Mutational analysis of a nanobody designed against a DUF1636 protein

The target was a DUF1636 domain-containing protein from Alphaproteobacteria.

Target sequence: MAGRVAVCIGCEGGTALADALGTKMEVERAHCMNACARPVCLSVREEGKAAYLFGDVDPSLAGEVEVFLGLYDAAKKGIITDARALERLRFKLIGRIPA

Starting nanobody, numbered sequentially along the chain: QVQLVESGGGLVQAGGSLRLSCAASGRTDSINFIGWFRQAPGKERDIVAAIVRRYDYTYYADSVKGRFTISRDNAKNTVYLQMNSLKPEDTAVYYCNAIFFDPSRGRRKTSWGQGTQVTVSS

Predicted complex (target, then binder):
């Protein structure tokens, strides 16, 4: 089972990121009501696992997003214990929400 | 939908080399991510190396950078992990993992191989 990815399209650049990711994966397009202090926002969640929210994500980070998804999908509770594996993406984490 | 079979594990002395293979079959055209993970006794599975769907992007864990190389042969639907300068700390079961898109379910799915043991003696 694989995590669900959502990209905020209410912020500048969000549609471009969603398009870049969506050519090879399923990406939900969502509106942020009040979260875009660090556009573009991308979230990953799955029932029974922690959810992750990232900001300042642009298409150049697509590779790192794919690696994060591999780690997230492999983790039983969705917890990434070694953030170094996220490369540049680790500096974009806004928050992790417990399952 | 996607089946993975690892091979190439074994016993090797420190400083030696091994090449692991991960052969994919089934709906291989839908694979987005192929990675190598390893699990030492009593530990969680950790990522070692990965190739993402953009074939110019590869990832390596810090502990293996410069020693391990991941590569793909698209004609054979096989991903390799060349492991050089092996250390006792590399001893683990190595697993291949693929993430693929399943259009019938509208979401990504994962598949794991059975694992292949790598033991590095000092």
């Amino acid at each position: 089972m694989a995590g669900r990815v959502a990209v905020c399209i209410g912020c500048e650049g969000g549609t471009a990121l969603a398009d870049a990711l969506g050519t090879k994966m399923e990406v939900e397009r969502a509106h942020c009501m009040n979260a875009c202090a660090r556009p573009v926002c991308l979230s990953v969640r799955e029932e029974g696992k922690a959810a992750y929210l990232f900001g300042d994500v642009d298409p150049s980070l697509a590779g790192e997003v794919e690696v994060f998804l591999g780690l997230y999908d492999a983790a039983k509770k969705g917890i990434i214990t070694d953030a170094r594996a996220l490369e540049r993406l680790r500096f974009k984490l806004i928050g992790r929400i417990p399952a | 939908q996607v089946q993975l079979v690892e091979s190439g594990g074994g016993l090797v002395q420190a400083g030696g080399s091994l090449r692991l293979s991960c052969a994919a079959s089934g709906r291989t055209d839908s694979i987005n991510f192929i990675g190598w993970f390893r699990q030492a006794p009593g530990k969680e599975r950790d990522i070692v190396a990965a190739i993402v769907r953009r074939y110019d992007y590869t990832y390596y864990a810090d502990s293996v950078k410069g020693r391990f190389t991941i590569s793909r042969d698209n004609a054979k639907n096989t991903v390799y992990l060349q492991m050089n300068s092996l250390k006792p700390e590399d001893t683990a079961v190595y697993y291949c993992n693929a993430i693929f898109f399943d259009p019938s379910r509208g979401r990504r799915k994962t598949s794991w191989g059975q694992g292949t043991q790598v033991t590095v003696s000092s």

All structures were predicted, and every outcome reflects a score computed from the modelled interface rather than a measurement.

1. The first trial made the mutation Phe33→Tyr in CDR1, where the phenylalanine lay against Gly70 in a target helix. The variant was superior by the score and became the current lead. Tyr33 reached the target's Val67 as well as Gly70, and binder Asp62 gained a salt bridge to target Arg84, although binder Thr110 left target Asp73. Glycine leaves a helix surface open to a flat ring, and the slightly longer tyrosine probably covered it better.

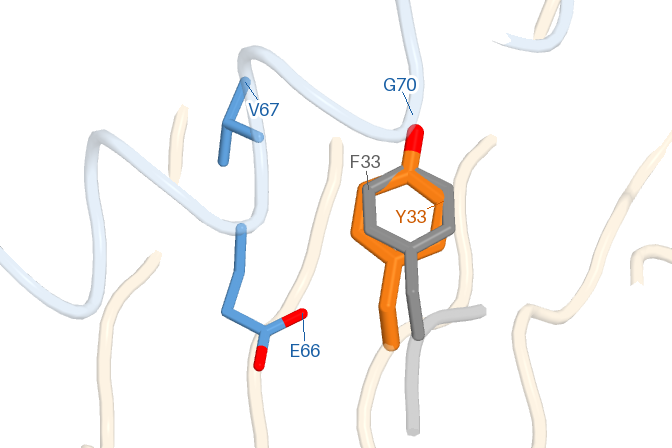
Phe33→Tyr beside target Glu66, Val67 and Gly70, with the old side chain gray, the new one orange and target residues blue. These views use one predicted model apiece and draw its polar contacts as dashes; the discussion ignores those that don't recur across predictions.

2. Phe101→Pro replaced a CDR3 ring that rested on target Lys24. The score was essentially unchanged, and the current lead was retained. Proline only grazed Lys24, while binder Arg54 and Tyr57 gained hydrogen bonds to target Thr23 and Glu87, respectively. Either the ring contributed little or these bonds offset its loss.

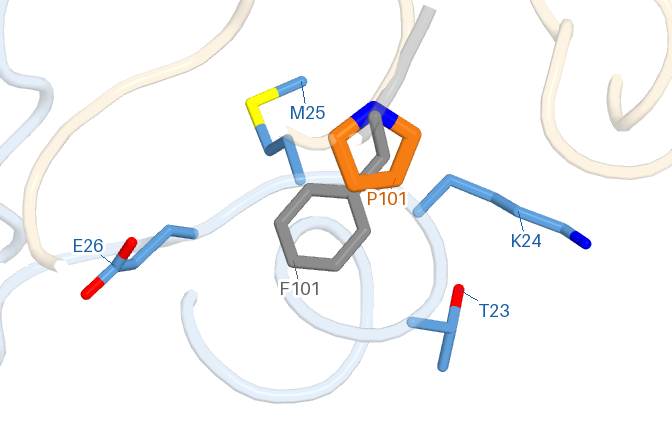
Phe101→Pro with target Thr23, Lys24, Met25 and Glu26.

3. Arg108→Asn shortened a CDR3 residue that contacted the target's Ala2 and Leu69, hydrogen-bonded to its Gly3 backbone and formed a salt bridge with its Asp73. By the score, the variant was far inferior, and it was discarded. No reliable complex was predicted. In this version of the nanobody, the loop may have depended on arginine's reach and charge to hold it in place.

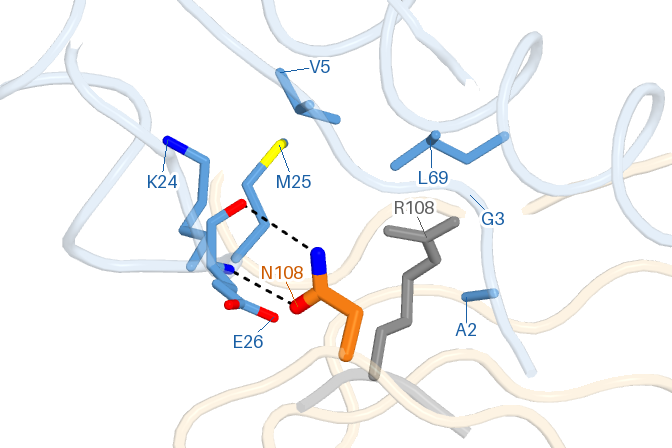
Arg108→Asn near target Ala2, Gly3, Glu26 and Leu69.

4. Tyr33→Phe/Arg108→Glu restored the original ring over target Val67 and Gly70 and reversed the charge facing target Asp73. The pair proved markedly inferior and was dropped. The model could not place the nanobody with confidence. A carboxylate near Asp73 would be expected to repel it, but the first trial suggested that the reversion also carried a cost.

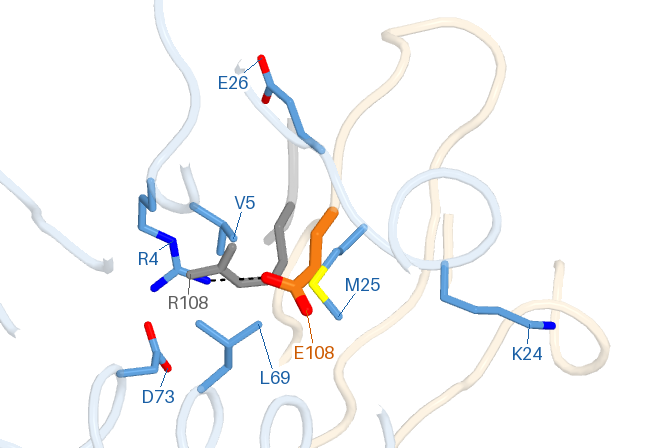
Arg108→Glu near target Glu26, Leu69 and Asp73.

5. Tyr57→His altered a CDR2 residue lying across the target's helical Gly63, Glu64 and Val67. The score rated it far inferior to the current lead, which stood. No dependable binding mode emerged. The smaller, more polar imidazole may have suited this patch poorly, although there were no modelled contacts to confirm that.

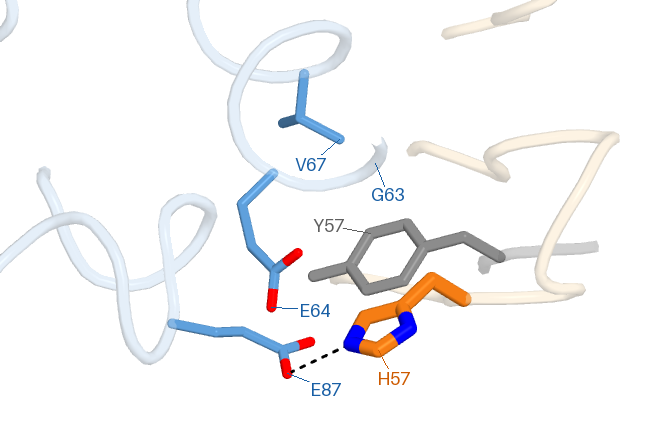
Tyr57→His with target Gly63, Glu64, Val67 and Glu87.

6. Gly106→Asp/Arg108→Tyr changed two CDR3 residues: a glycine that brushed target Glu26, and the arginine linking target Ala2, Gly3, Leu69 and Asp73. This variant was inferior by a wide margin and was set aside. Its position on the target was uncertain. Adding an acid near Glu26 and removing Asp73's positive partner could each have been unfavorable, but their effects could not be separated.

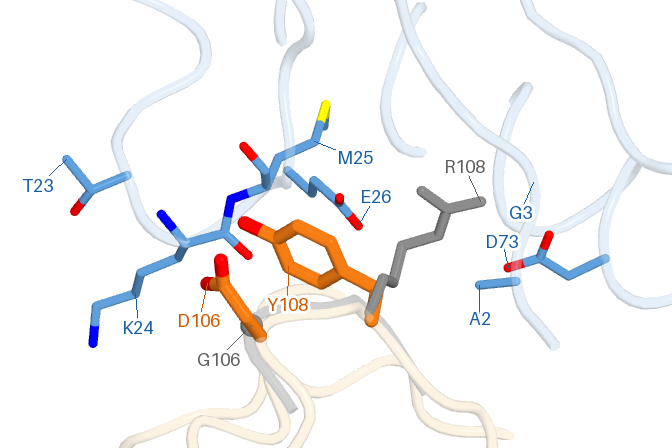
Gly106→Asp/Arg108→Tyr laid onto the earlier design's pose, near target Ala2, Gly3, Glu26 and Asp73.

7. Tyr55→Pro removed a CDR2 ring that hydrogen-bonded to the backbone of target Ala20 and Leu21 and lay against Ala62, Gly63 and Glu66. The variant was far superior by the score and took over as the current lead. Proline kept only the Ala62 and Gly63 contacts. However, binder Asn32 now touched target Gly22, binder Arg54 formed a backbone hydrogen bond with that glycine, and Tyr57 bonded to target Glu87. The Asp62 salt bridge and Phe101's contact with Lys24 were lost. A compact, rigid residue probably let CDR2 settle more favorably, outweighing the interactions given up.

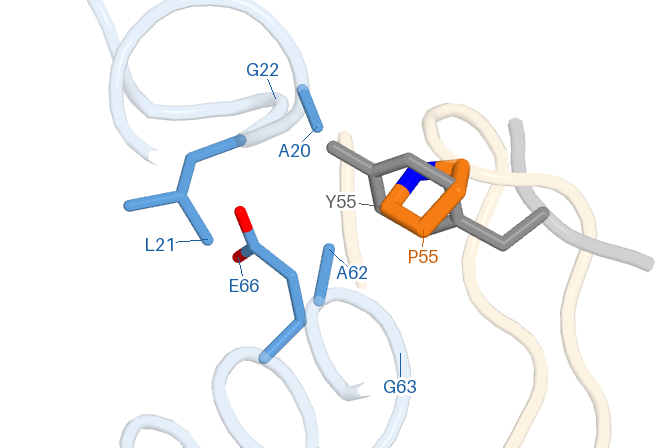
Tyr55→Pro among target Ala20, Leu21, Gly22, Ala62, Gly63 and Glu66.

8. In Tyr57→Met/Thr110→Val, the tyrosine had covered target Gly63, Glu64 and Val67 and bonded to Glu87, while the CDR3 threonine scarcely met target Asp73. The result was greatly inferior, so neither mutation was kept. Met57 retained only Gly63 and Glu64, Val110 pressed against Asp73, and the binder's contacts with Gly22 disappeared. The lost hydrogen bond at 57 or the nonpolar group beside an aspartate might have been responsible.

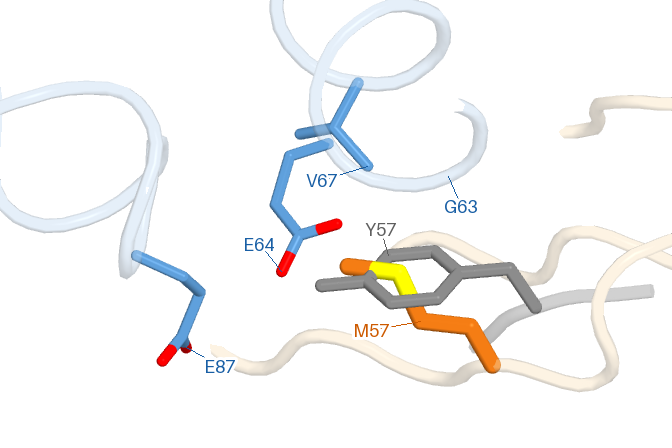
Tyr57→Met with target Gly63, Glu64, Val67 and Glu87.

9. Gly106→Arg/Arg108→Asn replaced a glycine with no persistent target contact and an arginine that by then formed salt bridges with target Glu26 and Asp73. The score ranked the pair superior, making it the current lead. Arg106 only skimmed Glu26, but Asn108 made a backbone-to-backbone hydrogen bond with target Ala2 and further bonds to the backbones of Gly3 and Glu26. Binder Asn32 and Tyr33 also reached target Glu66. An amide suits exposed backbone, yet the same asparagine had fared badly in trial 3. Its value therefore appeared to depend on Pro55, on Arg106 preserving the loop's positive charge, or on both.

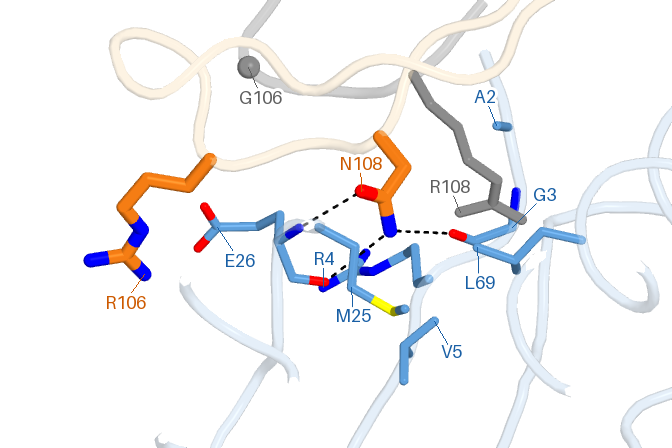
Gly106→Arg/Arg108→Asn near target Ala2, Gly3, Met25 and Glu26.

10. Phe101→Pro was tried on this new background, where the ring spanned target Lys24, Met25 and Glu26. The variant was comparable by the score and was not adopted. Proline held Met25 and Glu26, binder Asn108 gained a backbone bond to target Gly3, and binder Arg107 lost one to Ala2. A small ring apparently served this target loop about as well as a large one.

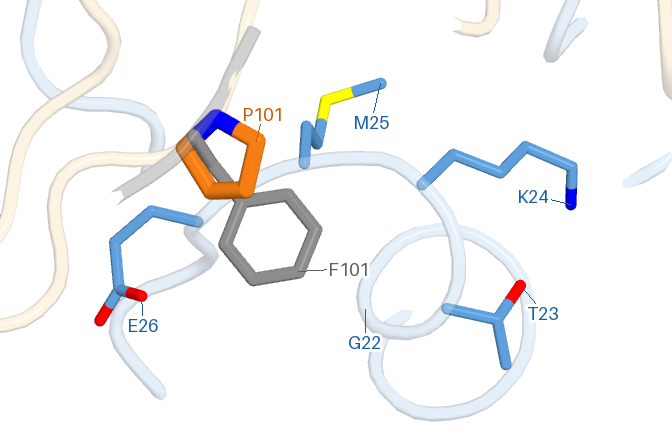
Phe101→Pro against target Lys24, Met25 and Glu26.

11. Arg54→Ser/Phe101→Pro combined that mutation with the shortening of a CDR2 arginine that lay against target Lys24. This combination was superior by the score and became the current lead. Ser54 hardly touched Lys24, Pro101 contacted Lys24, Met25 and Glu26, and binder Ile99 gained target Asp73. Because proline alone had made little difference, the gain probably came from serine or from the pairing. Removing a positive charge beside the lysine was a plausible cause.

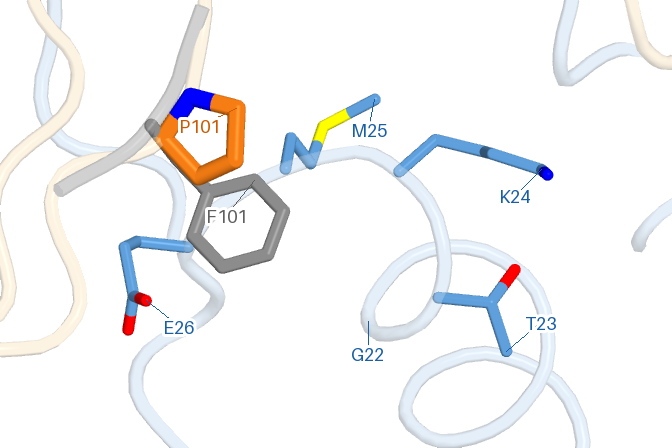
Phe101→Pro, one of the two mutations, beside target Lys24, Met25 and Glu26.

12. Asn97→Tyr/Ile99→Met enlarged a CDR3 residue at the fringe of target Gly70 and Asp73 and replaced an isoleucine seated against Ala2, Leu69, Gly70 and Asp73. The variant scored as far inferior and was rejected. Tyr97 took over Gly70 and Asp73, leaving Met99 with Ala2 and Leu69, while binder Tyr33 lost Gly70 and Asn32 lost Glu66. The added ring may have crowded its neighbors off the helix, or flexible methionine may have fitted less well than branched isoleucine.

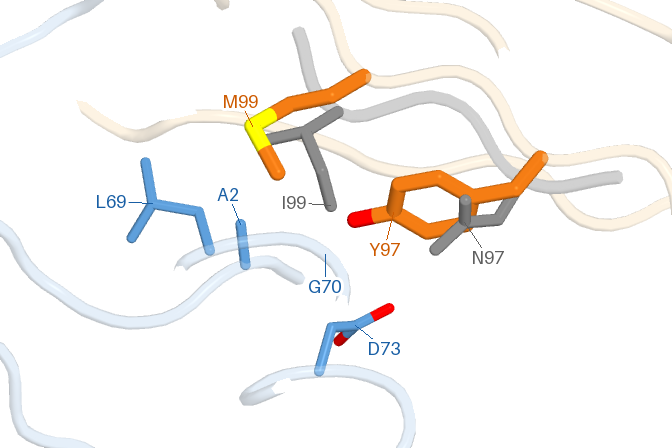
Asn97→Tyr/Ile99→Met with target Ala2, Leu69, Gly70 and Asp73.

13. Tyr33→Trp/Tyr57→Gly enlarged the ring on target Glu66, Val67 and Gly70 and removed the one on Gly63, Glu64, Val67 and Glu87. The score was substantially inferior, and the current lead remained. Trp33 touched the same three residues, but Gly57 made no lasting contact. Binder Asn32 also lost target Glu66, and framework Phe37 lost target Leu71. Tryptophan's bulk could have shifted the nanobody, or glycine could have loosened CDR2.

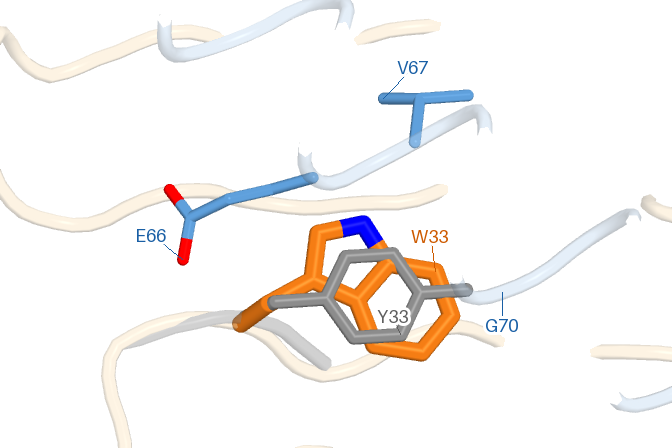
Tyr33→Trp over target Glu66, Val67 and Gly70.

14. Tyr33→Leu/Arg107→His changed the same CDR1 ring together with a CDR3 arginine. That arginine touched the target's Met1 and like-charged Arg4, bonded to its Ala2 backbone and formed a salt bridge with its Glu46. The pair was far inferior by the score and was not carried forward. Leu33 no longer reached Gly70, and His107 kept only Met1 and Arg4. Any relief of repulsion from Arg4 was presumably outweighed by the lost polar bonds, the poorer coverage of the helix, or both.

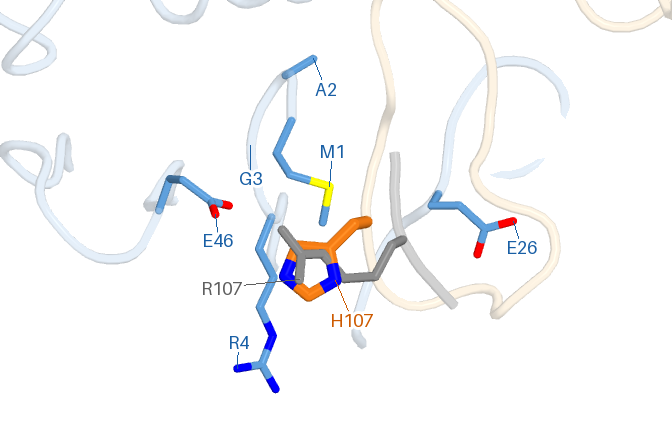
Arg107→His near target Met1, Ala2, Arg4 and Glu46.

15. Tyr57→Leu/Asn108→Leu placed aliphatic side chains where tyrosine had bonded to target Glu87 and asparagine to the backbones of target Ala2, Gly3 and Glu26. The score judged the variant greatly inferior, and it was abandoned. No trustworthy arrangement of the complex was obtained. Leucine's side chain cannot form hydrogen bonds, which may have mattered at either site.

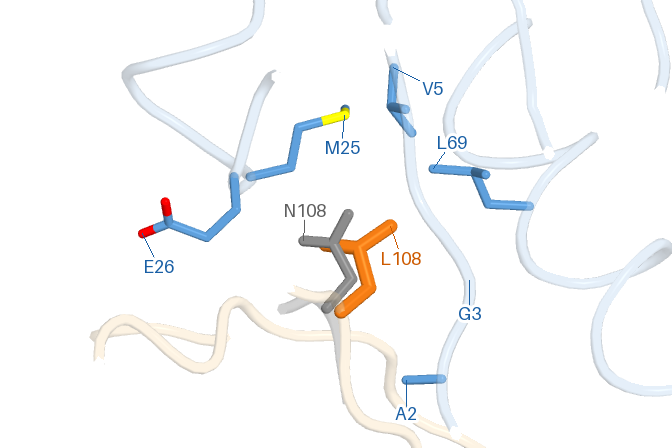
Asn108→Leu near target Ala2, Gly3, Met25 and Glu26.

16. Tyr57→Thr put a small hydroxyl-bearing residue in place of the ring on target Gly63, Glu64, Val67 and Glu87. The variant was roughly equivalent by the score, and the current lead was kept. Thr57 had no stable target contact, and binder Asn32 lost Lys24 and Glu66. Meanwhile, binder Phe37, Ile47 and Arg53 gained contacts with target Gly70, Ala85 and Lys24, respectively. Tyr57's contacts were thus dispensable on this background, so their loss alone did not explain the earlier declines involving this position.

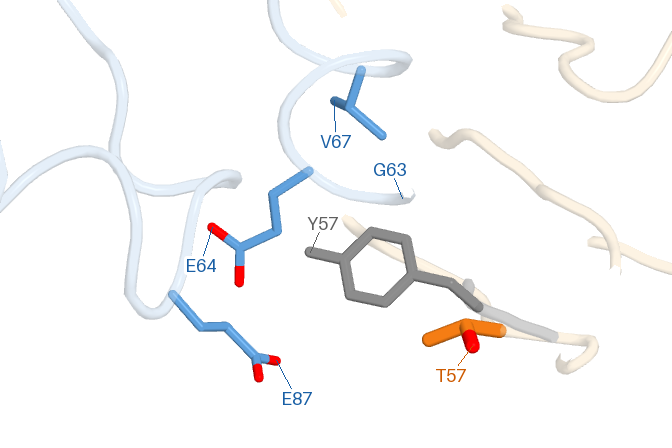
Tyr57→Thr with target Gly63, Glu64, Val67 and Glu87.

The best design was that of trial 11, carrying Phe33→Tyr/Arg54→Ser/Tyr55→Pro/Phe101→Pro/Gly106→Arg/Arg108→Asn. It was far superior to the starting nanobody by the score, and its interface was predicted with confidence.

Final sequence: QVQLVESGGGLVQAGGSLRLSCAASGRTDSINYIGWFRQAPGKERDIVAAIVRSPDYTYYADSVKGRFTISRDNAKNTVYLQMNSLKPEDTAVYYCNAIFPDPSRRRNKTSWGQGTQVTVSS

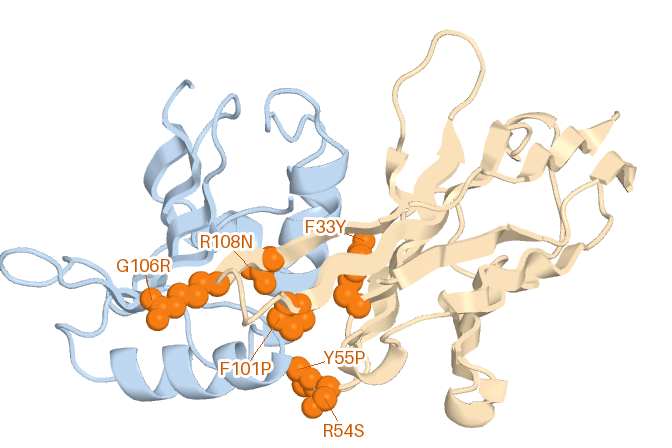
The final complex, with the target pale blue, the binder pale orange and side chains that differ from the start shown as orange spheres.

Overall, the predictions favored close coverage of the target's helical surface from Ala62 to Ala74. On the binder, this meant tyrosine at 33 over Val67 and Gly70, compact proline at 55 beside Ala62, and isoleucine at 99 against Leu69 and Gly70. Framework Phe37, Ile47 and Trp112, which were never varied, covered Leu71 and Ala74. Position 57 accepted tyrosine or threonine, whereas histidine fared badly, as did methionine, glycine and leucine within double mutants.

Beside the helix, the predictions favored polar CDR3 residues engaging the target's N-terminus and acidic side chains. Binder Arg107 paired with Glu46, and Thr110 and Trp112 bonded to Asp73. Asn108 bonded to exposed backbone, but was favored only alongside Pro55 and Arg106. Near target Lys24, serine at 54 with proline at 101 was preferred. Combinations that put acids at 106 or 108, nonpolar side chains at 108 or 110, or extra bulk at 33 or 97 were disfavored, although none of those mutations was tested alone.